# Reading a minibinder interface on an NAD(P)H-dependent oxidoreductase

A binder for this site has a mixed surface to cover. Methionine, leucine, proline and tyrosine side chains offer hydrophobic contact, but they lie among charges and loop polar groups that shed water only at a cost. The target is an NAD(P)H-dependent oxidoreductase from Bacteroidota, and the binder is a 68-residue minibinder that meets it with two helices.

Target sequence: MNRAAKGIIILGSARNDGNAARLAADLAALSACPVVDLSNYHIGFYDYAHSYSANDDFRPLMEMLIGGYEHWLMATPVYWYAMSAPMKVFFDRLTDLLTIEKGLGRQLRGKALSVATVSNGDHLGDAFWLPFSSTAQYLGMSFKGGLHTEPGATSSITLSRFLQQTGFPLQLGRR

Starting binder sequence: DDEDDDEIYDEMHDLAEDFSRASKAIQKYRRLRESGSANAASDERLRRLQAARQRAVREAREADERFS

Structure prediction before any mutation:
């Protein structure tokens, strides 16, 4: 049908030079997909009155992500058995797509969501993944899977296999 | 010297890269406003950049719809 589904890596990290940023860069190199670093944008907390700063970037960022990409790969460290605070703020703001931005929210239907995370040691249970898979389901997206990695210990073969298994773009070398 | 990769890159626009470049420019003018140094010219440049960023998203979406 379409040639290749367009993918984008969405990085939610407290540190631009940390392990999650390295994971996102490794995935970008293997996929040739762009990275959006949430720390470069002003995204305020969800507000029940929908009263956001004129400088708030969430809506234009959503228009770009929804309009341009079919597969969102979330990249986050693990903090206290959960996604990072920047990633959680992003997810909380998805609530706007159910209320004041329903038109954008309907365009999420059929898109794919995958998650890659990094921490020392894999102590993650179902509770870590459930917010991602349940949110995807509620928004009409397809959750394609999650991968836990360790700093400096996860091979490119493991990352490539994950991209292949989830259907996220994987660039094969050519000679 | 001729950078063929740069020319190819210019012809094959990446929406996320264009969005990020516009957003960086927007941030410069937001800082000017926050510092109290903005004027009518810099405010107009900010509005034009915001509109251009939004237009790039719309044009990319419309192009995809034509090819789907």
């Amino acid at each position: 049908m379409n040639r290749a589904a367009k993918g984008i890596i969405i990085l939610g990290s407290a540190r631009n030079d940390g392990n999650a940023a390295r994971l996102a860069a490794d995935l970008a190199a293997l996929s040739a997909c762009p990275v959006v670093d949430l720390s470069n944008y002003h995204i305020g907390f969800y507000d029940y009155a929908h009263s956001y700063s004129a400088n708030d970037d969430f809506r234009p960022l959503m228009e770009m992500l929804i309009g341009g990409y079919e597969h969102w790969l979330m990249a986050t460290p693990v903090y206290w058995y959960a996604m990072s605070a920047p990633m959680k703020v992003f997810f909380d703001r998805l609530t706007d797509l159910l209320t004041i931005e329903k038109g954008l929210g309907r365009q999420l239907r059929g898109k794919a969501l995958s998650v890659a995370t990094v921490s020392n040691g894999d102590h993650l249970g179902d509770a870590f993944w459930l917010p991602f898979s349940s949110t995807a389901q509620y928004l009409g997206m397809s959750f394609k899977g999650g991968l836990h990695t360790e700093p400096g210990a996860t091979s490119s073969i493991t990352l490539s296999r994950f991209l292949q298994q989830t259907g996220f773009p994987l660039q094969l070398g050519r000679r | 010297d001729d950078e063929d990769d740069d020319e190819i890159y210019d012809e094959m626009h990446d929406l996320a890269e264009d969005f990020s470049r516009a957003s960086k420019a927007i941030q410069k003018y937001r800082r000017l406003r926050e510092s109290g140094s903005a004027n009518a010219a810099s405010d107009e440049r900010l509005r034009r950049l915001q509109a251009a960023r939004q237009r790039a998203v719309r044009e990319a979406r419309e192009a995809d719809e034509r090819f789907s």

All structures here are modelled, and the effect of each sequence change is inferred from a computed assessment of the interface, not from measurement. Substitutions always refer to the binder. Each variant is built on and compared with the reference, the best design up to that point.

## The middle of helix 1

At the start, binder F19 rests against target Y41, P60, L61 and M64. Its neighbor S20 hydrogen-bonds to target Y41, and the first variant is S20D. The substitution is predicted to stabilize the complex, and it becomes the reference. D20 keeps the bond to Y41, adds bonds to target N40 and the D37 backbone, and packs against V36 and Y41. A carboxylate can probably gather donors that a short hydroxyl cannot reach. The pose also shifts, bringing binder S23 and K24 against target N40 while helix 2 gives up some contacts.

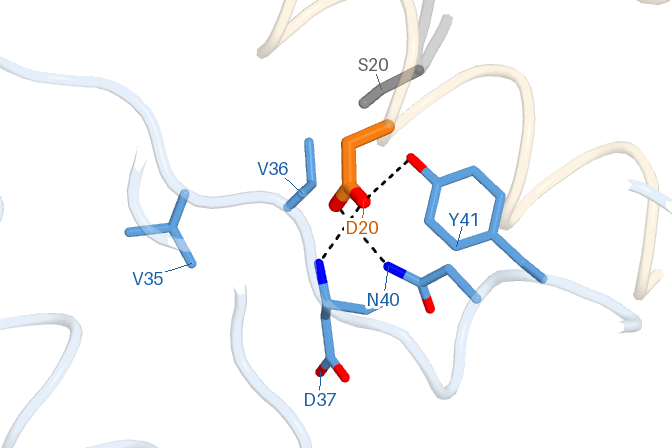
S20D beside target V36, D37, N40 and Y41, with the old side chain in gray, the new one in orange and the target's residues in blue. The close-ups each come from a single predicted structure, whose polar contacts are dashed; some don't hold up in repeat predictions, and the text doesn't count them.

R30L replaces an arginine that forms a salt bridge with target D57, packs against target N55 and bonds to its backbone. Computed binding goes down sharply. Leucine still touches N55 but makes none of the polar interactions, whose loss is the likely cause.

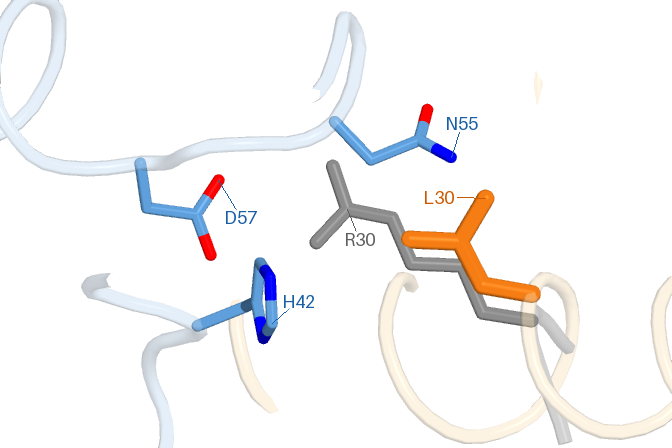
R30L with target H42, N55 and D57.

Binder A16 sits against target P34, M64 and Y69, with a backbone hydrogen bond to Y69. Adding a hydroxyl, A16S, is computed to be strongly unfavorable. Serine retains those contacts and even gains a bond to Y69, but binder D20 loses its hold on target V36, D37 and N40. A polar group in this hydrophobic spot may alter how the helix seats, so that a local gain costs more a turn away.

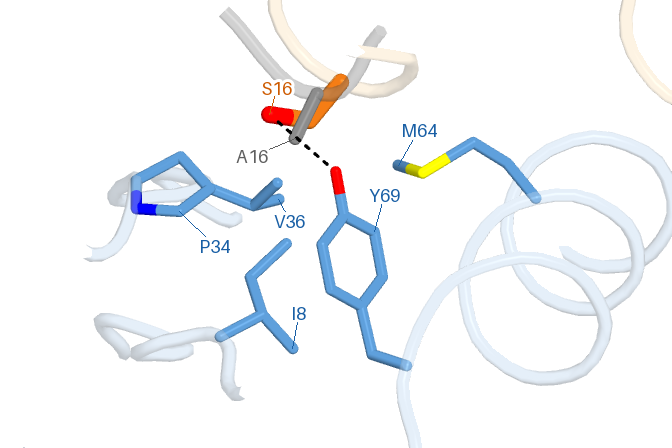
A16S among target I8, P34, V36, M64 and Y69.

Q27K changes a glutamine that lies against target N40 and hydrogen-bonds to its backbone and to target D57. This variant is expected to be a weaker binder. Lysine still touches N40 but bonds to the target S39 backbone instead, with no salt bridge to D57. The amide seems better shaped to link N40 and D57.

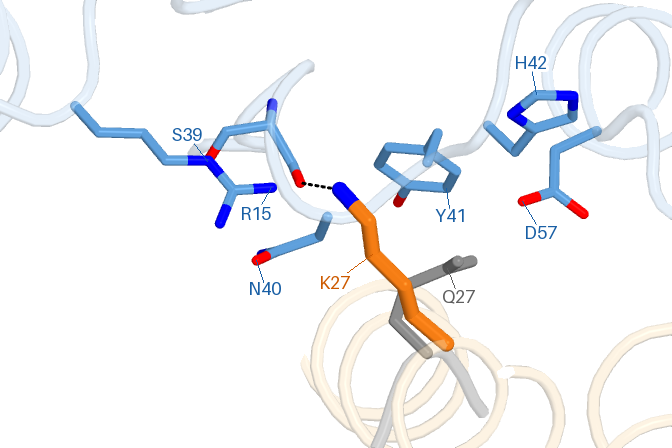
Q27K near target S39, N40, Y41 and D57.

E17W puts a large aromatic group in place of a glutamate that touches target P34. Computed binding falls. Tryptophan contacts the same proline and nothing new, so the contacts do not explain the decline.

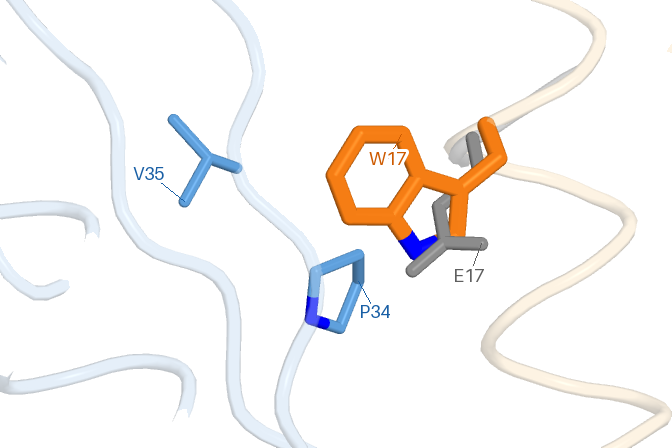
E17W beside target P34 and V35.

A16E/D20T alters both the alanine against target P34, M64 and Y69 and the aspartate bonded to target D37, N40 and Y41. The pair is predicted to destabilize the complex severely, and no reliable binding arrangement emerges. Burying a charge at 16 and removing the carboxylate at 20 are both plausible causes, but they cannot be separated.

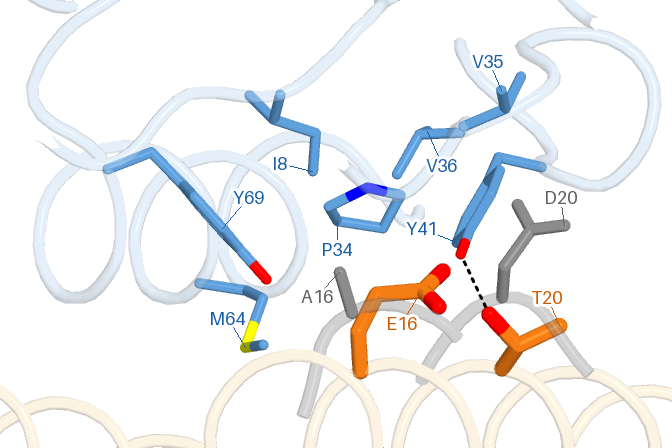
A16E/D20T with target P34, V36, Y41, M64 and Y69.

R30I places a branched side chain where arginine engages target N55 and D57. The computed effect is highly unfavorable. Like leucine, isoleucine keeps only the packing against N55, and in both variants the distant binder A16 loses its M64 contact and Y69 bond. This suggests that the arginine's polar interactions help position the whole helix.

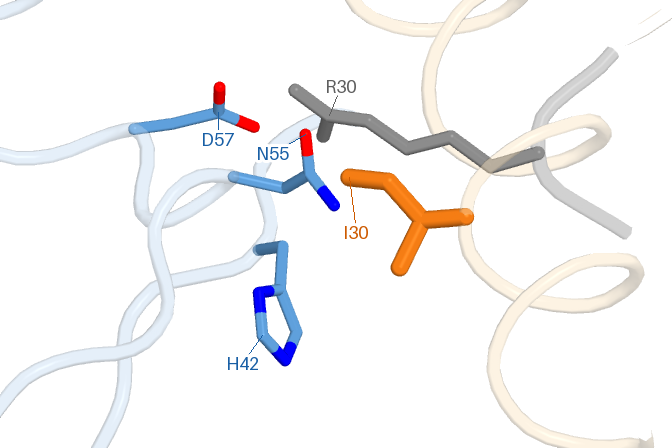
R30I with target H42, N55 and D57.

## Helix 1 near target K6 and Y69

M12L changes a methionine that has no consistent contact with the target. The variant is expected to be a stronger binder and takes over as the reference, carrying D20 with it. L12 packs against target K6, and its backbone bonds to target Y69, a role that binder A16 gives up along with its M64 contact. Binder H13 now meets target C33 and P34, and binder A60 meets M64. The less flexible leucine may settle this end of the helix against the surface.

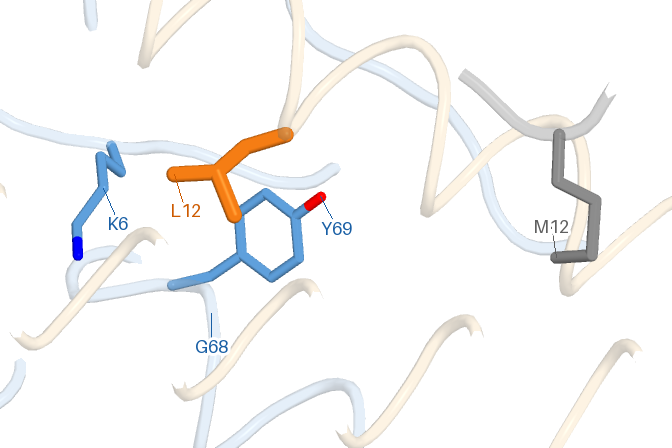
M12L near target K6, G68 and Y69, with the old binder laid onto the new pose.

## The rim near target N40

Binder K24 leans on target N40. With K24N, computed binding is essentially unchanged, and the reference keeps its lysine. Asparagine makes the same contact, so the positive charge appears dispensable.

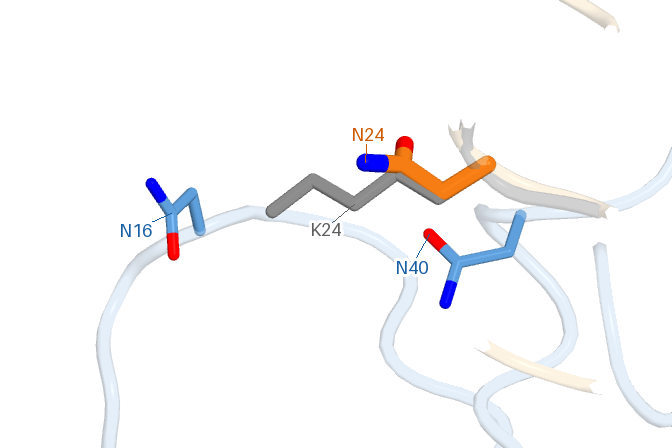
K24N beside target N16 and N40.

K24L offers that same N40 contact a hydrocarbon side chain. It is predicted to destabilize the complex. Leucine still touches N40, while binder A60 loses target M64. The local contacts give no clear reason, though this rim position may suit a polar residue better.

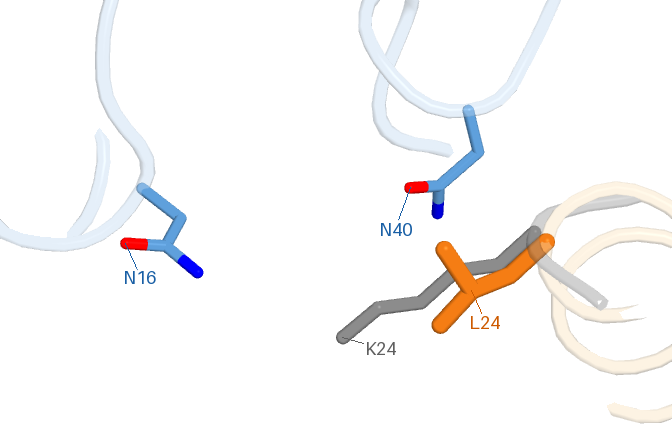
K24L beside target N16 and N40.

## The periphery of both helices

E34R/R61E reverses two charges. Binder E34 only grazes target N55, whereas R61, on helix 2, packs against target G67 and hydrogen-bonds to Q107. The swap is computed to be unfavorable. Neither new residue holds a lasting contact with the target. R61 had more to lose and is the likelier cause, but neither substitution is tested alone.

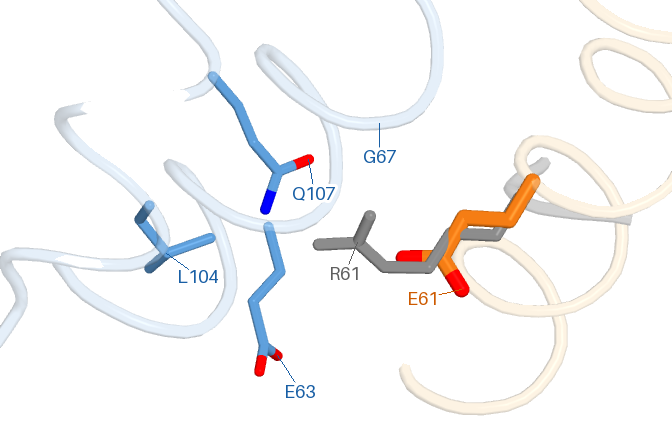
R61E with target E63, G67, L104 and Q107.

In Y9M/H13Y, the outgoing tyrosine touches target K6 and the histidine lies on target C33 and P34. Computed binding goes up, and both substitutions join L12 and D20 in the reference. M9 just brushes target A5, while Y13 extends over A32 as well as C33 and P34. The larger ring plausibly covers this loop better, although the gain can be assigned only to the pair.

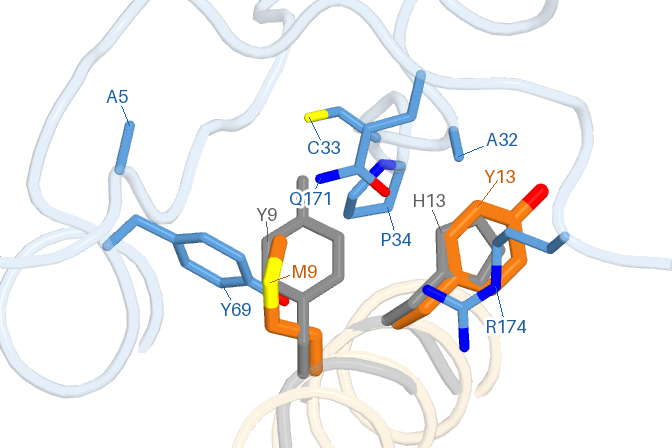
Y9M/H13Y with target A5, A32, C33, P34 and Y69.

## Along the binding face

L12W/R30E replaces the leucine at target K6 and Y69 together with the arginine at target N55 and D57. A much weaker binder is expected, and the model finds no dependable placement for it. Glutamate would face the like charge of D57, and tryptophan may crowd its site. The earlier losses at position 30 make R30E suspect, but leave the effect of L12W unknown.

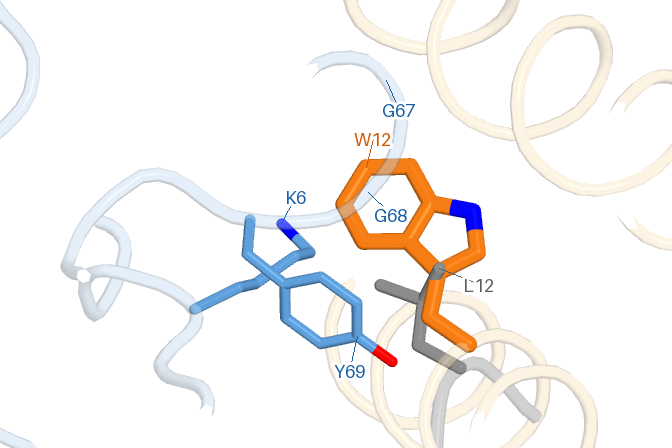
L12W near target K6, G67, G68 and Y69.

Q27R/F67Y changes the glutamine linking target N40 and D57 and a helix 2 phenylalanine that rests on target K6. Together they are predicted to destabilize the complex. Y67 keeps K6 and adds interactions with target R3 and A4. R27 bonds to the backbone of target S39 and Y41 but, like lysine, loses the bonds to N40 and D57. That parallel points toward position 27 without isolating it.

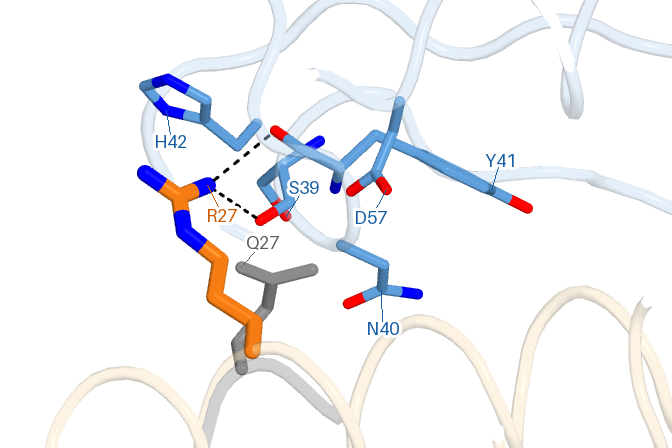
Q27R with target S39, N40, Y41, H42 and D57.

A16G removes the methyl group that now packs against target P34 and Y69. Computed binding drops. Glycine makes a backbone bond to Y69 but loses the packing, and it generally weakens helices. Taken with the serine result, this suggests a site suited to a small nonpolar side chain.

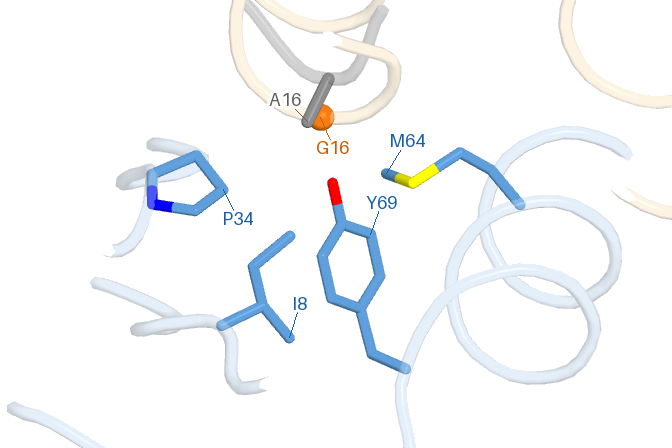
A16G among target I8, P34, M64 and Y69.

## What the target asks of a binder

The best design overall is Y9M/M12L/H13Y/S20D. Its interface is modelled with confidence, and it is expected to be a much stronger binder than the starting design.

Final binder sequence: DDEDDDEIMDELYDLAEDFDRASKAIQKYRRLRESGSANAASDERLRRLQAARQRAVREAREADERFS

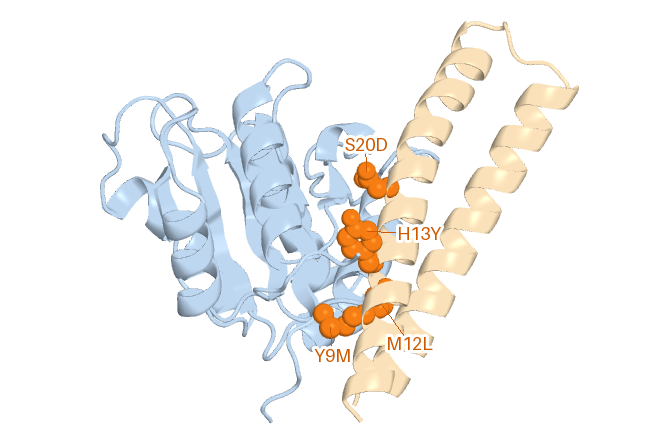
The final complex, with the target in pale blue, the binder in pale orange and side chains that differ from the start as orange spheres.

The predictions favor a helix 1 that makes hydrophobic contacts along one stretch and specific polar ones along the next. The hydrophobic stretch has leucine at 12 against target K6, alanine at 16 against target P34 and Y69, and tyrosine at 13 over target A32 to P34, the last supported only together with M9. Binder F19 covers the patch around target M64, although it is never varied.

In the polar stretch, the favored residues are aspartate at 20 for target D37, N40 and Y41, glutamine at 27 for N40 and D57, and arginine at 30 for N55 and D57. Position 24 accepts lysine or asparagine. Helix 2 adds support, including V57 against target M64 and R61 at target Q107.

The predictions argue most strongly against replacing binder R30 with an aliphatic residue or making position 16 polar. They also disfavor glycine at 16, tryptophan at 17, leucine at 24 and long cationic side chains at 27.